# Minibinder changes against a Corynebacterium glutaredoxin domain-containing protein

Target, a glutaredoxin domain-containing protein from Corynebacterium: MSEVIQKNNPSGNETAATIYYATWCPFCKKLIENLDRTETPYSLIDIDQSEEAGQWVESVNDGNRVVPTVKYSDDTTATNPPAGDVRRKVEELSS

Starting minibinder: GDDDDDDDFDDDDDLMELVERAAKRFAKNNDGPDVSEIAKRFARRYLKRNGLEDLDEEKYRTFVKSLKIEVHRNLRKRRKKGG

Co-folded model of the target and the binder:
């Protein structure tokens, strides 16, 4: 029952970046704010609403539950990346 | 509204300011506490000031880990300046 929420995605196509986040996490809030400021398309998965998502985050962070963690459509990941890196990667994957 | 910032002290509630202060604290003392210890102390203060002191231990540890990553990133930028 995980919910995937899409932002800045008027086309409705699959987004190139999925942010695994937690609503309480200040780093997540900051990343999301910056991506929204640049209208970068992305999807969100709340790890507190999906234990599977939390476990996946741990699997790509050496067993550490770190948010935000971003999964890109090319199956690469980034741990607590700057918004500029996410925006540039999304632009590359969308070209 | 006319609700201006009536209280513009340089405070450590700004998340990026927290990262910079933690990085400066680490860089200041060669034999002082490591990044992990500094991040824990700075995280706890920040969370209290922002109404998040009631996070359970797992969530607190998660925030500390995210802070450590940003502190290490800040420290790398301090050493790689130029180019």
């Amino acid at each position: 029952m995980s919910e995937v929420i899409q932002k800045n995605n008027p086309s409705g196509n699959e987004t190139a970046a999925t942010i695994y986040y937690a609503t309480w996490c200040p780093f997540c809030k900051k990343l999301i704010e910056n991506l929204d400021r640049t209208e970068t398309p992305y999807s969100l998965i709340d790890i507190d609403q999906s234990e599977e998502a939390g476990q996946w985050v741990e699997s790509v962070n050496d067993g550490n539950r770190v948010v935000p963690t971003v999964k890109y459509s090319d199956d690469t990941t980034a741990t607590n990346p700057p918004a500029g890196d996410v925006r540039r990667k999304v632009e590359e994957l969308s070209s | 509204g006319d609700d201006d910032d009536d209280d513009d002290f340089d405070d450590d509630d700004d998340l990026m300011e927290l990262v910079e202060r933690a990085a400066k604290r680490f860089a200041k003392n060669n034999d002082g506490p490591d990044v992990s210890e500094i991040a824990k102390r700075f995280a706890r203060r920040y969370l209290k000031r922002n109404g998040l002191e009631d996070l359970d231990e797992e969530k607190y540890r998660t925030f500390v880990k995210s802070l450590k990553i940003e502190v290490h990133r800040n420290l790398r930028k301090r050493r790689k300046k130029g180019g």

All structures and binding outcomes here were computed rather than measured.

## Trial 1: Glu70Asp

Glu70Asp was predicted to make the starting binder bind more strongly. In the binder's third helix, Glu70 had rested against target Phe27. Asp kept that contact and added a hydrogen bond to target Asn80, while binder Ile69 came to touch target Thr79. The shorter side chain probably placed its carboxylate better for the Asn amide. This variant became the baseline.

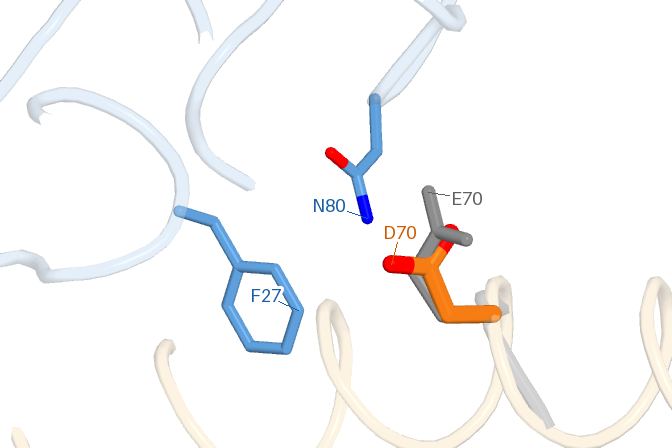
Glu70Asp beside target Phe27 and Asn80, with the old side chain gray, the new one orange and target residues blue. The close-ups each come from a single predicted structure, whose polar contacts are dashed; the discussion ignores those that don't recur across predictions.

## Trial 2: Val19Ile/Phe63Gln

When Val19Ile/Phe63Gln was introduced into the baseline, predicted binding declined sharply. Val19 in helix 1 had touched target Phe27, and Phe63 in helix 3 had covered Pro26 and Phe27. In the shifted pose, Ile19 made no steady contact and Gln63 met only target Trp24. Binder Leu15, Leu52 and Leu55 also lost hydrophobic contacts. Trading an aromatic ring for a polar amide was a plausible cause, but neither change was tested alone. Both were dropped.

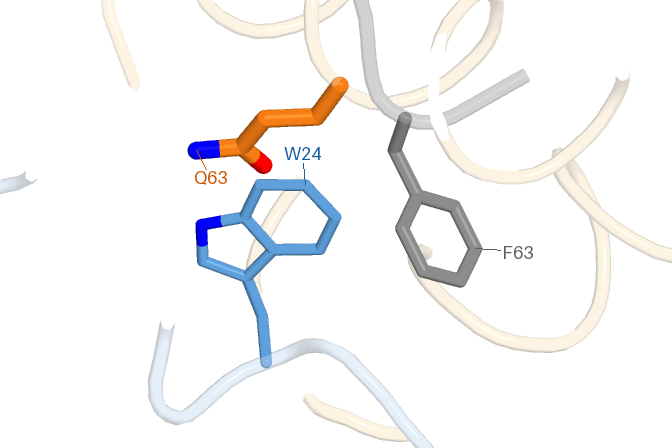
Phe63Gln near target Trp24, with the old binder laid onto the new pose.

## Trial 3: Asp7Glu

The Asp7Glu variant, modelled with the target, seemed to bind about as well as the baseline. Neither acid made steady target contact from the binder's N-terminal loop. The hydrogen bond from binder Asp70 to target Asn80 disappeared, apparently at little cost. Asp7 stayed.

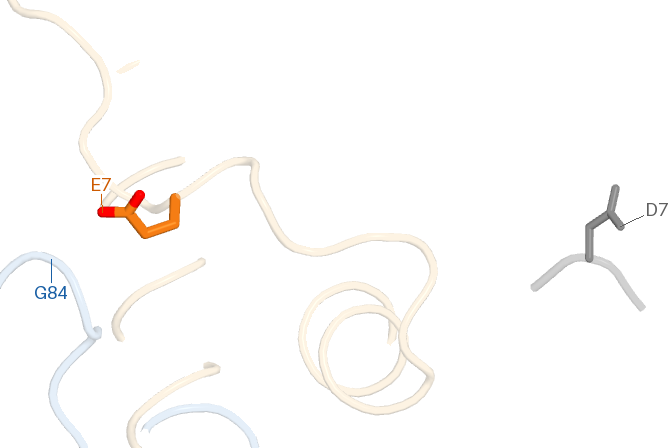
Asp7Glu and target Gly84, with the old binder laid onto the new pose.

## Trial 4: Leu52Ile

Given Leu52Ile, the variant was expected to fall short of the baseline in binding. Leu52, in the loop between helices 2 and 3, had leaned on target Pro26, whereas Ile had no steady contact. Branching closer to the backbone may have kept it from reaching the proline ring. Asp70's bond to target Asn80 went too, though that had been tolerated in trial 3. Leu52 was retained.

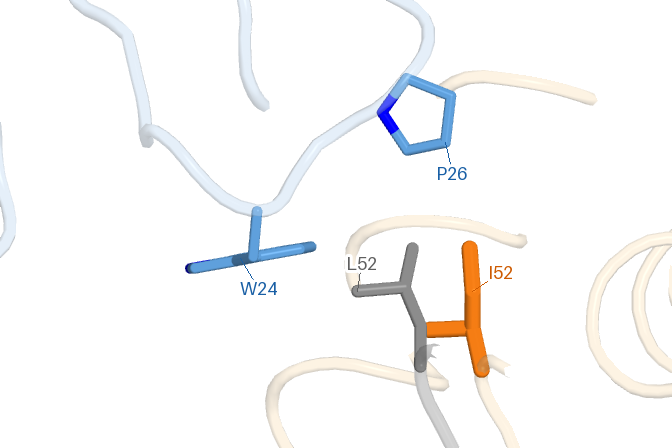
Leu52Ile beside target Trp24 and Pro26.

## Trial 5: Ser66Tyr

Put simply, Ser66Tyr made the binder stick far less tightly in the prediction. Ser66 in helix 3 had sat against target Phe27, hydrogen bonding to the Val67 backbone and, through its own backbone, to Asn80. With Tyr, no reliable binding arrangement emerged. A bulky ring probably could not fit where the small hydroxyl had reached the target's main chain. Ser66 stayed.

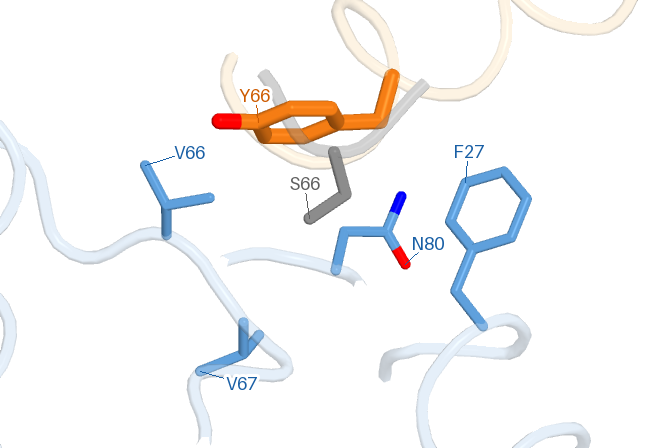
Ser66Tyr among target Phe27, Val66, Val67 and Asn80.

## Trial 6: Lys59Glu/Thr62Ser

With Lys59Glu/Thr62Ser, both in helix 3, computed affinity rose above the baseline. Glu59 kept Lys59's contact with target Trp24 and added a hydrogen bond to it, despite lying near the like-charged target Asp48. Ser62 gave up Thr62's contact with target Val66 but still touched Trp24, and its hydrogen bonding extended from the target's Arg65 backbone to that of Val67.

Nearby, binder Glu58 settled against target Arg65 and Ser66 against Asn80, while binder Lys65 lost its hydrogen bond to Asn64. The new hydrogen bonds may explain the gain, but neither change could be credited separately. Both entered the baseline.

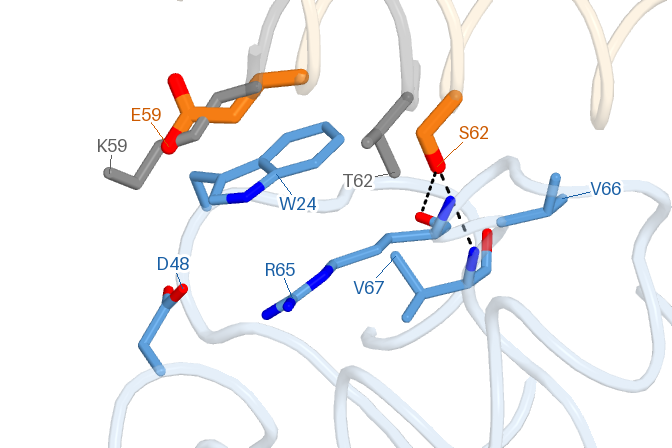
Lys59Glu/Thr62Ser with target Trp24, Asp48, Arg65, Val66 and Val67.

## Trial 7: Phe9Val/Asp11Lys

Phe9Val/Asp11Lys left predicted binding about as strong as the baseline's. Both positions lay in the binder's N-terminal loop, without steady target contact before or after, which fitted the lack of effect. The pair was not kept.

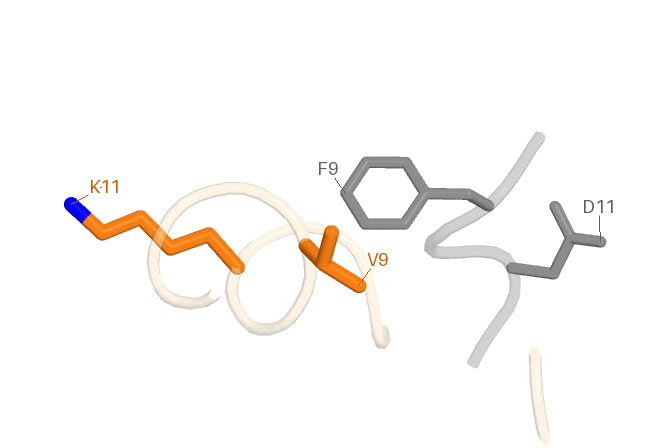
Phe9Val/Asp11Lys, with the old binder laid onto the new pose and no target residue close enough to draw.

## Trial 8: Phe63His

When Phe63His went into the baseline, modelled binding fell steeply. Phe63 by now touched target Trp24, Pro26 and Phe27, and the His variant found no dependable pose. Although aromatic, His is smaller and more polar, and probably made a poor cover for this hydrophobic patch. Phe63 stayed.

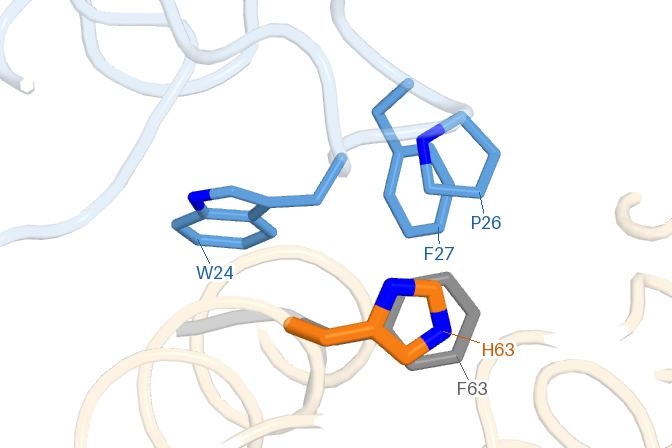
Phe63His against target Trp24, Pro26 and Phe27.

## Trial 9: Asp7Glu

Modelled on the updated baseline, Asp7Glu again seemed no different as a binder. The longer acid kept the same charge and still found no steady partner on the target. It was not adopted.

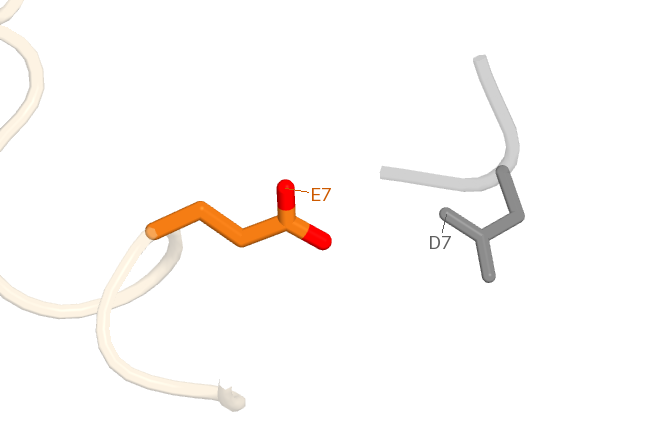
Asp7Glu, with the old binder laid onto the new pose and no target residue within drawing range.

## Trial 10: Asp7Glu/Phe9Val/Gly83Gln

The Asp7Glu/Phe9Val/Gly83Gln variant was expected to surpass the baseline in binding. These positions lay in the binder's terminal loops and had no steady target contacts in either form, so contacts did not explain the gain. Gly83Gln was the only previously untried change, but it was never isolated. All three were carried forward.

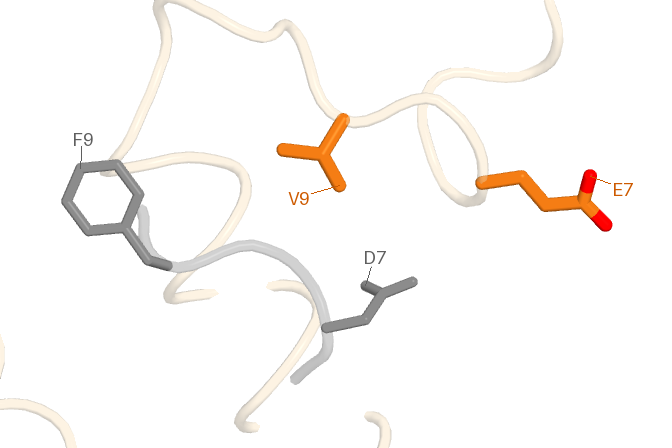
Asp7Glu and Phe9Val, with the old binder laid onto the new pose and no target residue near enough to show.

## Trial 11: Phe63His

Phe63His made the new baseline stick much less tightly, according to the prediction. Phe's contacts with target Trp24, Pro26 and Phe27 again gave way to an uncertain pose, reinforcing the inference that this patch favored a nonpolar ring. The change was discarded.

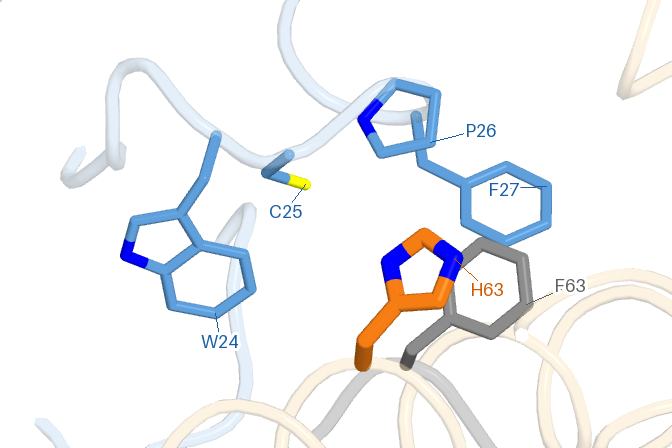
Phe63His near target Trp24, Cys25, Pro26 and Phe27.

## Trial 12: Arg25Glu

With Arg25Glu, computed affinity dropped far below the baseline. Arg25 in helix 1 had no steady target contact, yet the variant could not be placed with confidence. Reversing the charge might have disturbed the binder's own fold, but the contacts offered no explanation. Arg25 stayed.

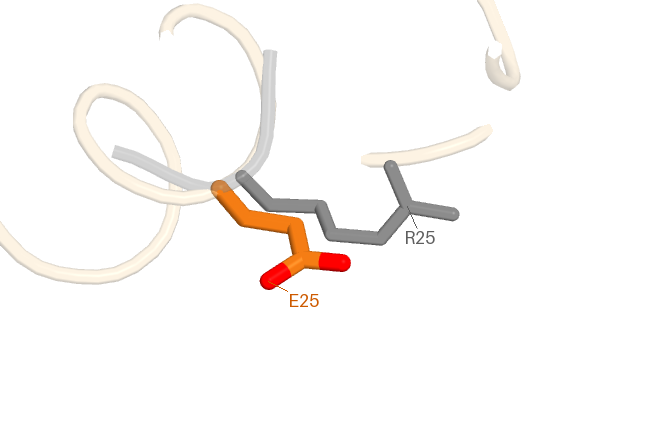
Arg25Glu, with the variant laid onto the earlier design's pose and no target residue close enough to draw.

## Trial 13: Tyr46Phe/Phe63His

Tyr46Phe/Phe63His was predicted to leave the binder far weaker than the baseline. Tyr46 in helix 2 had touched target Pro26, part of the patch Phe63 covered, and the variant had no trustworthy pose. Phe63His alone had done the same, so the effect of removing the Tyr hydroxyl remained unknown. Neither change was kept.

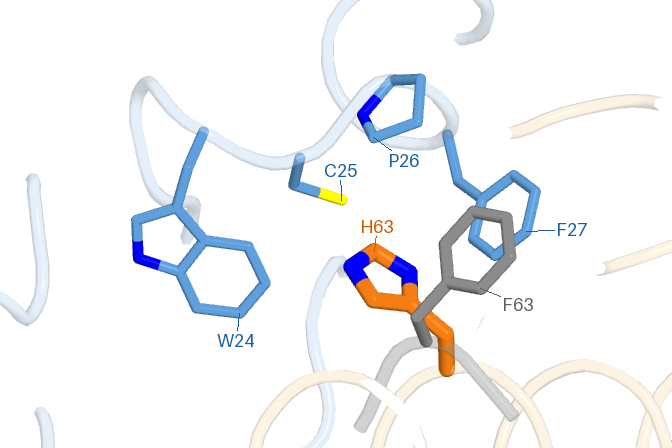
Phe63His with target Trp24, Cys25, Pro26 and Phe27.

## Trial 14: Asp11Lys

When Asp11Lys was introduced alone, predicted binding declined sharply. Asp11 had no steady target contact, and the Lys variant lacked a reliable pose. The same change had been tolerated alongside Phe9Val in trial 7, so the effect may have depended on the surrounding sequence or on uncertainty in the prediction. Asp11 stayed.

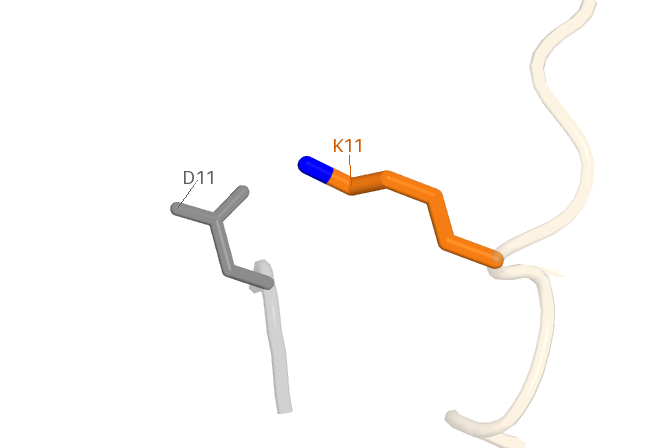
Asp11Lys, with the variant laid onto the earlier design's pose and no target residue within drawing range.

## Trial 15: Ser62Leu

The modelled Ser62Leu variant appeared to be a weaker binder than the baseline. Leu touched target Trp24, Asn64, Arg65 and Val66, but could not make Ser's hydrogen bonds to the Arg65 and Val67 backbone. Binder Val19 gained contact with target Phe27, while Leu52 left Pro26 and binder Glu58 no longer packed against Arg65. The broader packing at position 62 apparently did not repay those losses, and Ser62 stayed.

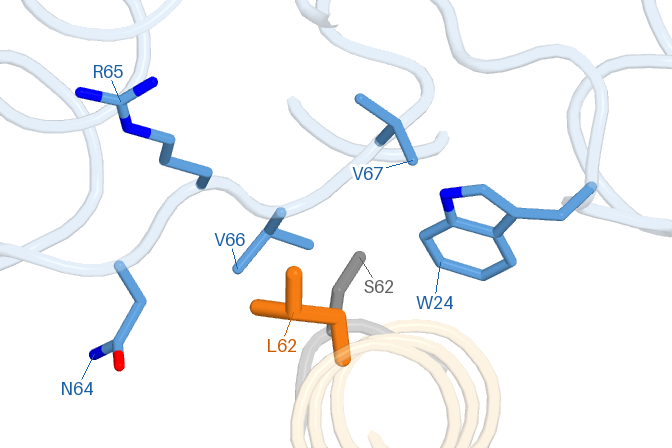
Ser62Leu among target Trp24, Asn64, Arg65, Val66 and Val67.

## Trial 16: Ser62Lys

Given Ser62Lys, the variant was expected to fall far short of the baseline in binding. The pose changed, and Lys touched only target Trp24, without Ser's hydrogen bonds to the backbone. A long, charged side chain probably fitted this snug site poorly, especially near the positive target Arg65. The change was dropped.

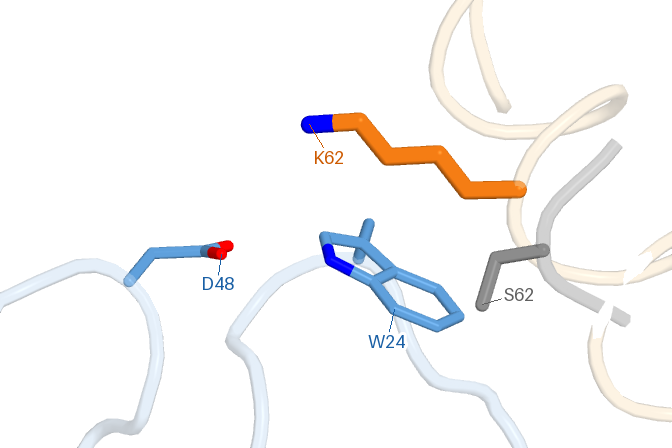
Ser62Lys near target Trp24 and Asp48, with the old binder laid onto the new pose.

## The final design and what the target wants

The best design came from trial 10 and carried Asp7Glu/Phe9Val/Lys59Glu/Thr62Ser/Glu70Asp/Gly83Gln. It was predicted to bind far better than the start, with a confidently modelled interface.

Final sequence: GDDDDDEDVDDDDDLMELVERAAKRFAKNNDGPDVSEIAKRFARRYLKRNGLEDLDEEEYRSFVKSLKIDVHRNLRKRRKKGQ

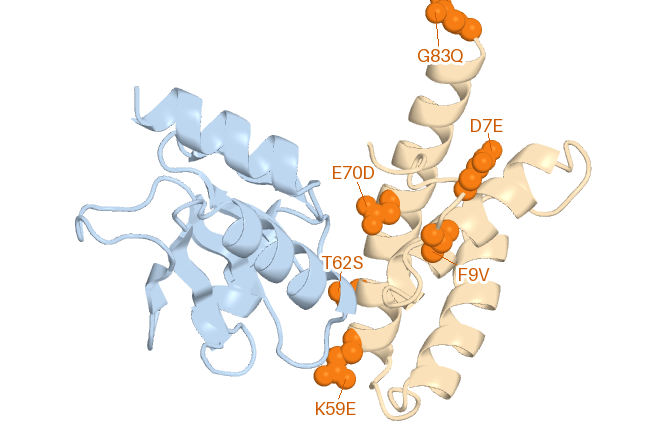
The final complex, with the target pale blue, the binder pale orange and side chains that differ from the start as orange spheres.

The predictions favored hydrophobic cover for target Trp24, Pro26 and Phe27. Binder Phe63 spanned that patch, supported by Leu15, Tyr46, Leu52, Leu55 and Leu67. Beside it, they favored small hydroxyl side chains at binder positions 62 and 66, able to reach the backbone of target Arg65 and Val67.

Polar residues completed the preferred interface. Binder Glu58 formed a salt bridge with target Arg65, Glu59 lay against Trp24, and Asp70 and Arg73 hydrogen bonded to Asn80.

The predictions argued against polar replacements for Phe63, bulky residues at 62 or 66, and Ile at 52. They also counselled caution with charge reversals at binder positions 11 and 25, even though neither made steady contact with the target.